Student: The target is a response regulatory domain-containing protein from unclassified Chloroflexota.

Target sequence: MVSLFLFWVEMRVVVFTGSRELSQNISLVLKMRWPELSLIEVSEAREAIELIHRQSPHVVILHFHPDAGDCPDLISQIRSFSDVPIIVLSKSQDVMDKVRVLEMGADDWIDPSSVPMEFIAKVNAILRRCPPTIITPSPLSSVAD

Starting binder: ESEFEKFMRELRKEMEEEEEKLYKEFEKMWNEIEKEEKKGEDSDKRKRELLKKFLGKFAKMHKRFDRRLEEFFRRNQ

The predicted pose of the binder on its target:
């Protein structure tokens, strides 16, 4: 019996947010395009750093609040050791917030109220531009974690 | 280009076309929910149910394309 693992790529995502509703909605949206999704929600920066090291996610999603100052610091920390695609989710209307996070090394910025298909399209575009570490399914590979 | 490479290219193209039709249908229904939200209606439950409905539609599509790939390997044994 032939597996379709070569046709469907496992998608590993780390979501940094304090909102379980947001992470659940992200999971539903991404599963429409990537049925083999592994998404891990974290709300602590230290844990996010450890997960990025350990799990080598294909994309990191950072939920940025305008009044919190720690998102640029987290981006800088990730960039000290990884080129992983980083997308910032924020409702901020301050253009300087967007400039700041992009200058610190984020790859894109998305308003979380946008249409879900725009989110999928931006993730696709980032994966095309960044060299993917594609995990080709194999009989010996575990899908645990 | 091998027979397998040609098959995969055509299969991927067909799947992408069907995906686009599903995305357009989803977008229409999502926009209708947002019209109600602008009128002050609570839309969170309806949006979540729409996401779940379309997750099912995409899963059915993926299963159909999985079967076509399996058939290709069976025929080319």
């Amino acid at each position: 019996m032939v597996s379709l693992f070569l046709f469907w790529v496992e998608m590993r995502v780390v979501v940094f947010t304090g909102s379980r509703e947001l992470s659940q909605n992200i999971s539903l949206v991404l599963k429409m395009r990537w049925p083999e999704l592994s998404l891990i929600e974290v709300s602590e920066a230290r844990e996010a750093i450890e997960l990025i090291h350990r799990q080598s996610p294909h994309v990191v999603i950072l939920h940025f609040h305008p009044d919190a100052g720690d998102c640029p610091d987290l981006i800088s920390q990730i960039r000290s050791f990884s080129d992983v695609p980083i997308i910032v989710l924020s409702k901020s209307q301050d253009v300087m917030d967007k400039v700041r996070v992009l200058e610190m090394g984020a790859d894109d910025w998305i308003d979380p109220s946008s249409v879900p298909m725009e989110f999928i399209a931006k993730v696709n575009a980032i994966l095309r531009r960044c060299p993917p570490t594609i995990i080709t399914p194999s009989p010996l590979s575990s899908v645990a974690d | 280009e091998s027979e397998f490479e040609k098959f995969m290219r055509e299969l991927r193209k067909e799947m992408e076309e069907e995906e686009e039709k599903l995305y357009k249908e989803f977008e229409k229904m999502w926009n209708e929910i947002e019209k109600e939200e602008k009128k002050g209606e609570d839309s969170d439950k309806r949006k979540r149910e729409l996401l779940k409905k379309f997750l099912g539609k995409f899963a059915k599509m993926h299963k159909r394309f999985d079967r076509r790939l399996e058939e290709f390997f069976r025929r080319n044994q």

All structures and binding effects discussed here are predicted by computation, not measured in a laboratory.

What happens when the binder takes leucine 55 to tyrosine, histidine 62 to leucine and phenylalanine 73 to isoleucine?

Tutor: Predicted affinity decreases sharply, so the starting design remains the running best. There, binder Leu55 rests against the target's Lys31 and Met32, His62 against its Pro35, and Phe73 against its Val2. The variant cannot be placed reliably on the target, so no single edit can be blamed.

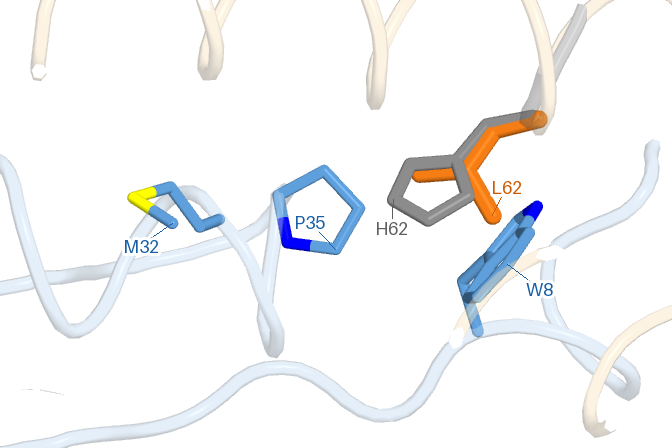
Histidine 62 to leucine, overlaid on the earlier pose, with the old side chain gray, the new one orange and target Trp8, Met32 and Pro35 blue. Throughout, dashed lines are the polar contacts of just the one model drawn; the text follows the consensus of the predictions, so the two can differ.

Student: What about glutamate 32 to alanine?

Tutor: It is predicted to be harmless, with no gain, and is not kept. Neither side chain at this position in the binder's first helix holds a steady contact with the target.

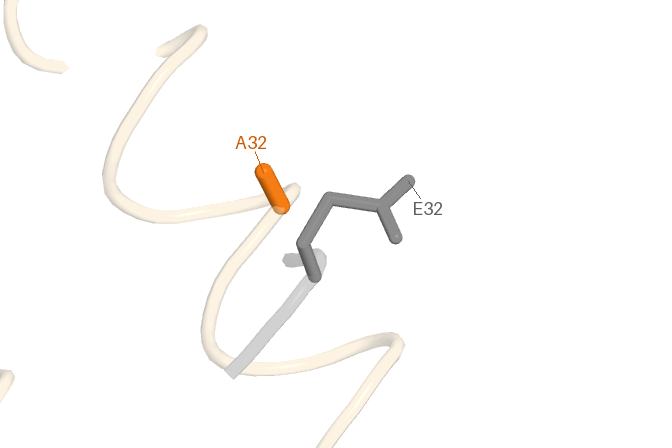
Glutamate 32 to alanine, with no target residue near enough to draw.

Student: And tryptophan 30 to methionine, leucine 51 to tyrosine and histidine 62 to tyrosine?

Tutor: The predicted effect is strongly negative, and the edits are dropped. In the running best, binder Trp30 covers target Val115 and Pro116, while binder Leu51 meets target Leu28 and Val29. Disturbing these nonpolar contacts may be costly, but the variant has no dependable pose to confirm it.

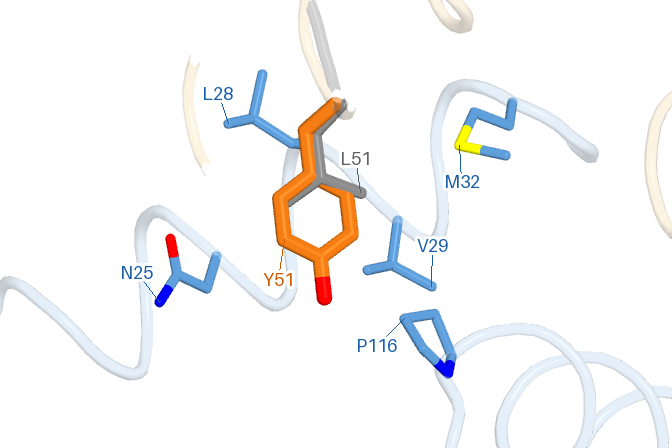
Leucine 51 to tyrosine, overlaid on the earlier pose, with target Asn25, Leu28, Val29, Met32 and Pro116.

Student: How does asparagine 31 to aspartate fare?

Tutor: Predicted affinity is about the same, so the running best stands. Binder Asn31 only grazes target Val115, and aspartate makes no lasting contact, suggesting there is little to lose here.

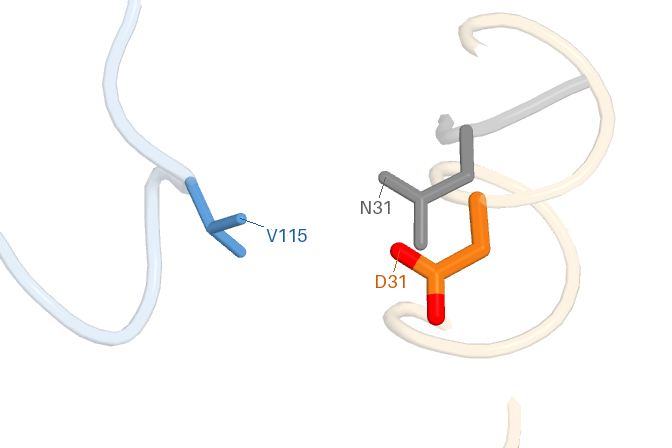
Asparagine 31 to aspartate, beside target Val115.

Student: What does aspartate 44 to serine do?

Tutor: The predicted effect is neutral, and the edit is left out. Asp44, in the binder's second helix, lies near target Glu21, another negative charge. Serine removes that pairing and just brushes Glu21, so any repulsion seems to matter little.

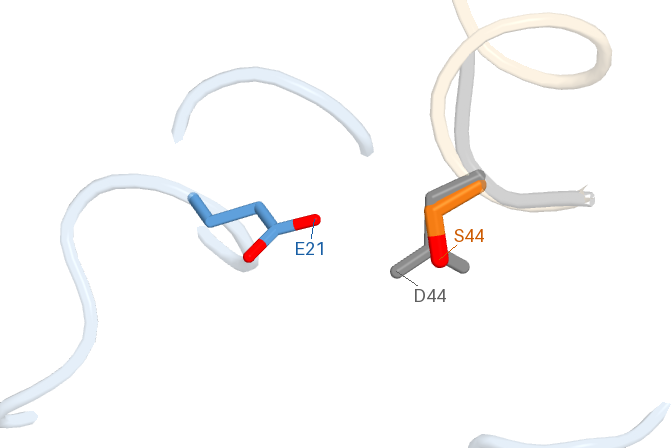
Aspartate 44 to serine, beside target Glu21.

Student: And aspartate 44 to alanine?

Tutor: Predicted affinity again hardly moves, and Asp44 stays. Alanine also skims target Glu21. The binder shifts, bringing its Phe73 onto target Leu140 and its Phe26 off target Met32, with no net benefit.

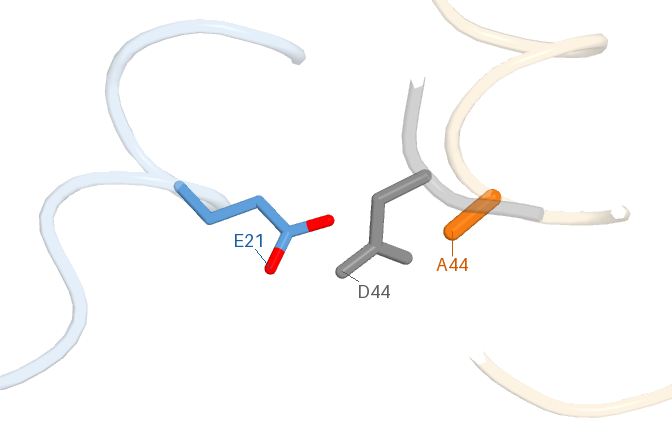
Aspartate 44 to alanine, beside target Glu21.

Student: What of glutamate 19 to arginine, phenylalanine 65 to valine and phenylalanine 73 to histidine?

Tutor: Together they are predicted to strengthen binding, and this variant becomes the running best. Binder Val65 nestles against target Phe7 and Trp8, where Phe65 had no steady contact, and binder Arg12 and Leu69 also gain contact with Phe7. Perhaps the smaller side chain lets those rings settle in. Binder Arg19 lies along target Arg33 despite their like charges, whereas glutamate scarcely reached it. Binder His73 gives up the contact with target Val2. The edits' separate contributions are unknown.

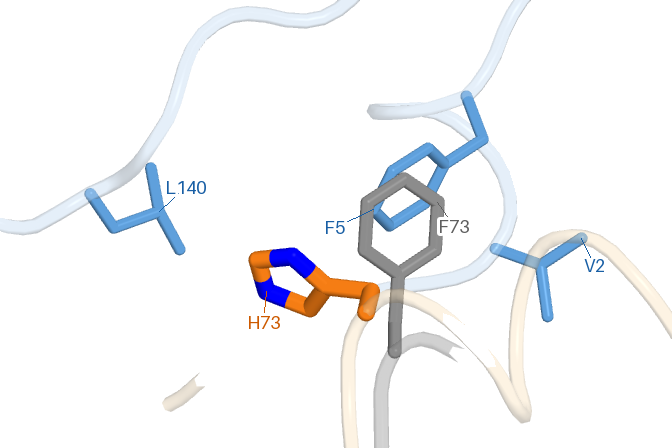
Phenylalanine 73 to histidine, with target Val2, Phe5 and Leu140.

Student: How about leucine 11 to isoleucine, arginine 19 to valine and arginine 48 to tyrosine?

Tutor: That set is predicted to be very harmful and is discarded. Binder Arg48 forms a salt bridge with target Glu21 and a hydrogen bond with target Asn25; tyrosine trades both for contact with target Leu28. Binder positions 11 and 19 lose target Phe7 and Arg33, respectively. The pose shifts, and binder Met8 and Arg12 leave Phe7 too, so the damage may have several sources.

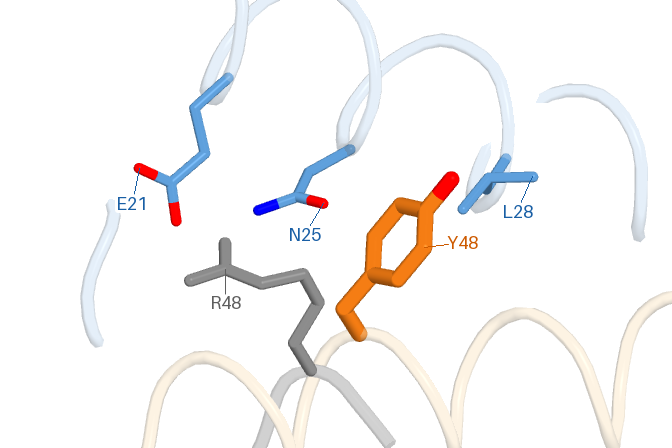
Arginine 48 to tyrosine, with target Glu21, Asn25 and Leu28.

Student: What happens with leucine 55 to alanine?

Tutor: Predicted affinity increases, and the edit joins the running best. Leucine presses on target Lys31 and Met32, while alanine only lightly touches target Leu28 and Met32. Nearby, binder Leu51 gains target Asn25 and loses target Pro116. A small, helix-friendly residue may let the two helices sit together more comfortably.

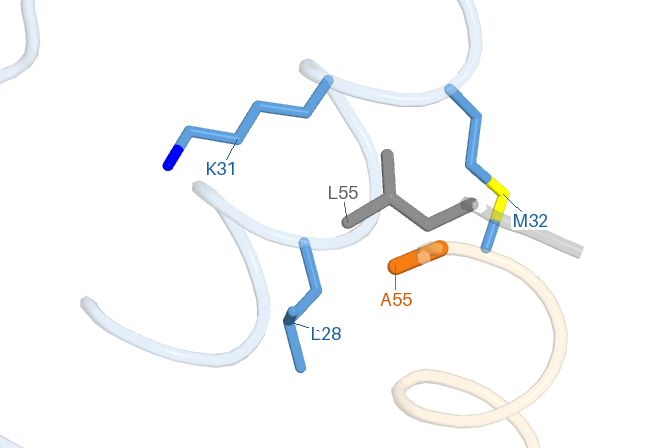
Leucine 55 to alanine, with target Leu28, Lys31 and Met32.

Student: And tyrosine 23 to valine, tryptophan 30 to valine and phenylalanine 54 to tryptophan?

Tutor: They are predicted to weaken binding greatly, and none is kept. In the running best, binder Tyr23 lies on target Met117 and Ile120, next to the patch under binder Trp30, while binder Phe54 hardly reaches target Met32. Valines would probably cover less surface and suit the helix less well, but the variant's placement is too uncertain to tell.

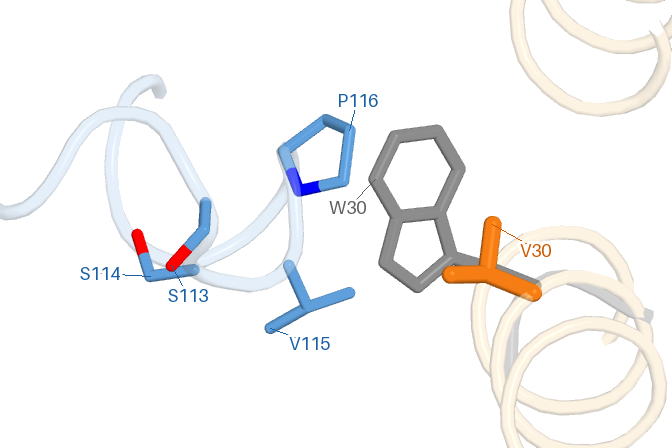
Tryptophan 30 to valine, overlaid on the earlier pose, with target Ser113, Ser114, Val115 and Pro116.

Student: What about serine 2 to proline, tyrosine 23 to leucine and leucine 69 to isoleucine?

Tutor: The predicted effect is negative, so the running best stands. Binder Leu23 keeps target Met117 but loses Ile120, and binder Ile69 lacks leucine's contacts with target Leu4 and Phe7. Either loss could matter. Binder position 2, in a loop, has no stable contact before or after.

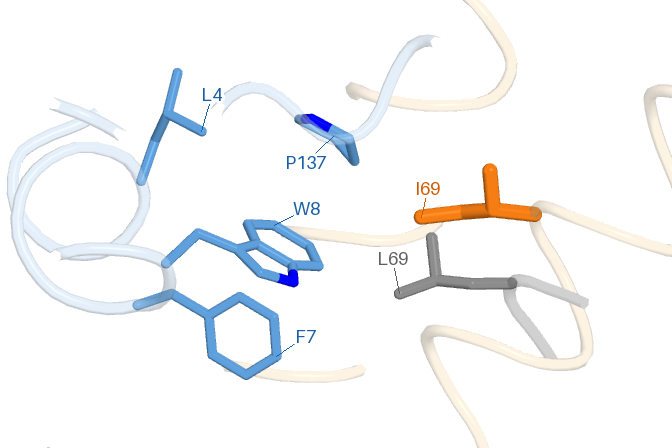
Leucine 69 to isoleucine, with target Leu4, Phe7, Trp8 and Pro137.

Student: How does phenylalanine 26 to leucine fare?

Tutor: It is predicted to be helpful and is carried forward. Leucine meets the same target residues as the ring: Met32, Pro116 and Met117. Meanwhile binder Glu27 gains target Met117, and binder Leu51 regains target Pro116. The smaller side chain may fit this nonpolar patch while letting its neighbours approach.

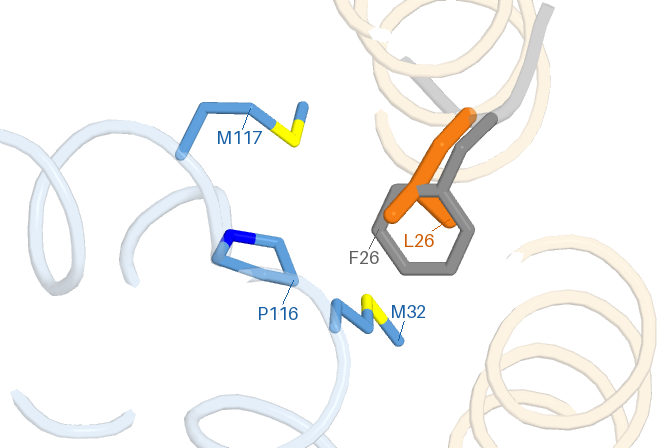
Phenylalanine 26 to leucine, with target Met32, Pro116 and Met117.

Student: And phenylalanine 54 to methionine?

Tutor: Predicted affinity is essentially unchanged, so binder Phe54 stays. Both side chains make only glancing contact with target Met32.

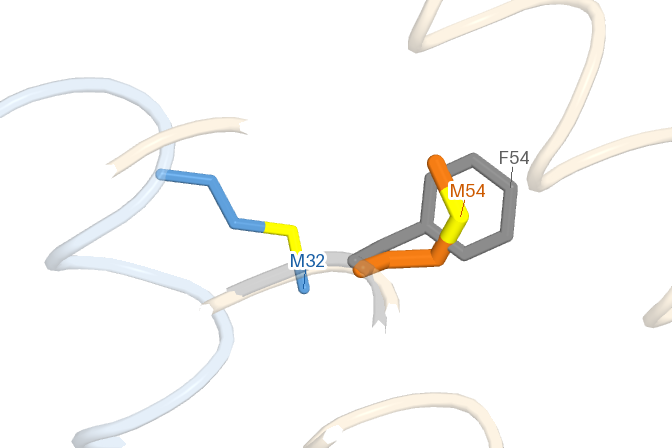
Phenylalanine 54 to methionine, beside target Met32.

Student: What comes of leucine 11 to tyrosine, glutamate 27 to alanine and tryptophan 30 to phenylalanine?

Tutor: Predicted affinity decreases steeply, and the variant is set aside. Binder Phe30 still covers target Val115 and Pro116, even adding Ser113 and Ser114. However, binder Ala27 loses most of glutamate's contact with target Val115 and Met117. Binder Tyr11 only grazes target Phe7, and binder Arg12 comes off it. These losses may explain the drop, though no edit is isolated.

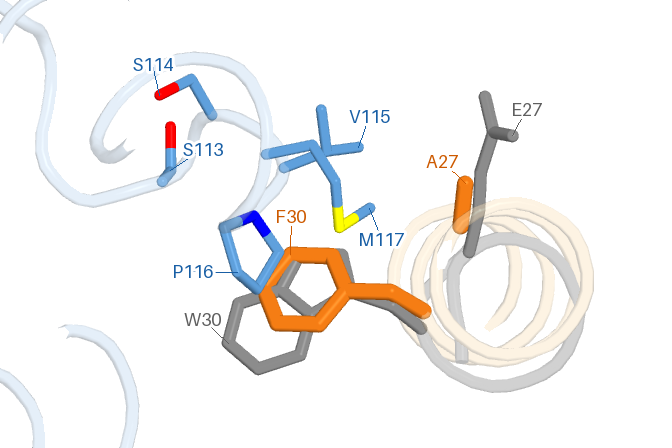
Tryptophan 30 to phenylalanine and glutamate 27 to alanine, with target Ser113 through Met117.

Student: What does aspartate 66 to glycine do?

Tutor: It is predicted to weaken binding and is not adopted. Binder Asp66 hydrogen-bonds to target Trp8, whereas glycine merely brushes target Leu4. The lost bond is a likely cause, although glycine can also loosen a helix.

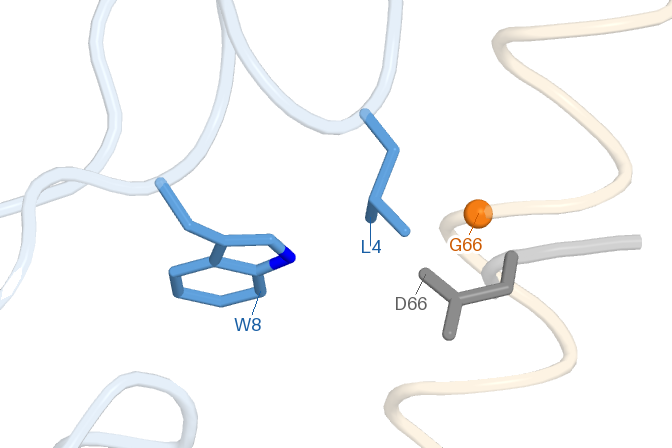
Aspartate 66 to glycine, with target Leu4 and Trp8.

Student: And phenylalanine 58 to tyrosine, aspartate 66 to methionine and histidine 73 to tryptophan?

Tutor: The predicted effect is strongly negative, leaving the running best as it is. Binder Tyr58 keeps the contact with target Met32, and binder position 73 remains unengaged. Binder Met66 leans on target Trp8 without the hydrogen bond. Binder Leu11 and Arg12 also lose target Phe7, and binder Arg19 loses target Arg33. This fits a role for the bond without proving it.

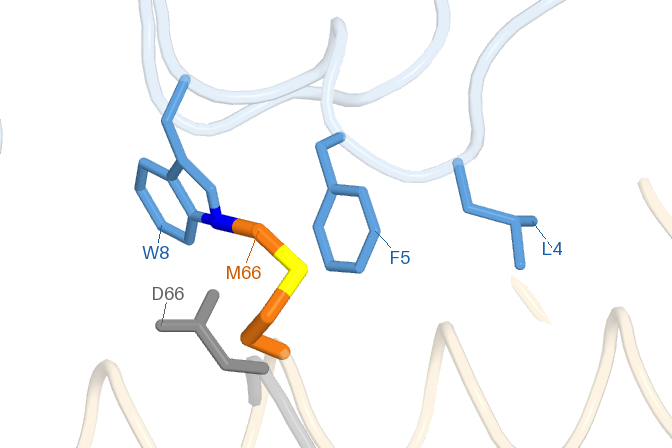
Aspartate 66 to methionine, with target Leu4, Phe5 and Trp8.

Student: How about lysine 52 to valine?

Tutor: It is predicted to be harmless but no help, so binder Lys52 stays. Either side chain only skims target Leu28.

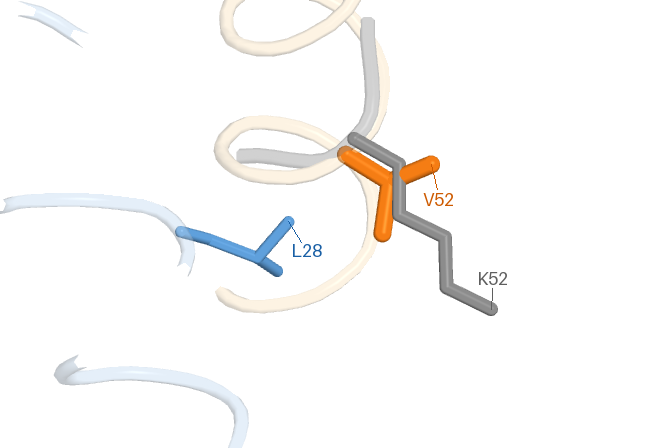
Lysine 52 to valine, beside target Leu28.

Student: Which design is best overall?

Tutor: The one carrying glutamate 19 to arginine, phenylalanine 26 to leucine, leucine 55 to alanine, phenylalanine 65 to valine and phenylalanine 73 to histidine. Its predicted binding is far better than the starting design's, and its interface is modelled with confidence.

Its sequence: ESEFEKFMRELRKEMEEEREKLYKELEKMWNEIEKEEKKGEDSDKRKRELLKKFAGKFAKMHKRVDRRLEEFHRRNQ

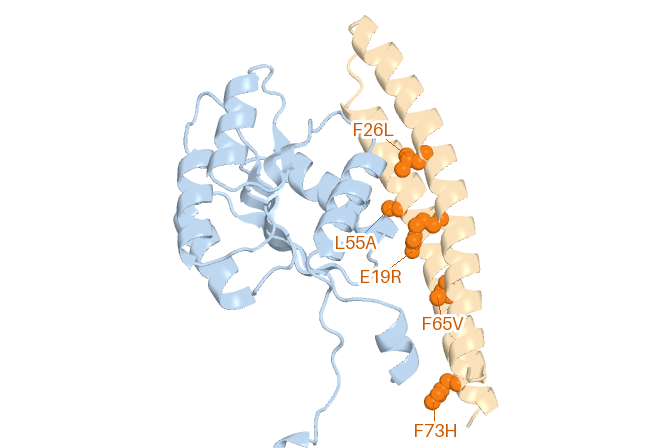
The whole final complex, with the target pale blue, the binder pale orange and side chains that differ from the start as orange spheres.

Student: So what does this target want from a binder?

Tutor: The predictions favor well-fitted, mostly nonpolar contacts in three areas. Around target Phe7 and Trp8, they favor binder Met8, Leu11, Met15, Val65 and Leu69, with Arg12 hydrogen-bonding to the target backbone and Asp66 to Trp8. Over target Val115, Pro116, Met117 and Ile120, they favor the binder's large aromatics Tyr23 and Trp30, alongside Leu26 and Glu27. Along the target stretch from Asn25 to Pro35, binder Arg19, Leu51, Phe58 and His62 supply the contacts.

Single edits give the clearest advice: leucine over phenylalanine at binder position 26, alanine over leucine at 55, and aspartate over glycine at 66. The edits tried at 31, 32, 44 and 52, and methionine at 54, change little. Combined edits suggest, less firmly, avoiding smaller residues at 23 and 30, tyrosine at 48, 51 or 55, replacements for His62, and changes that pull the binder off target Phe7.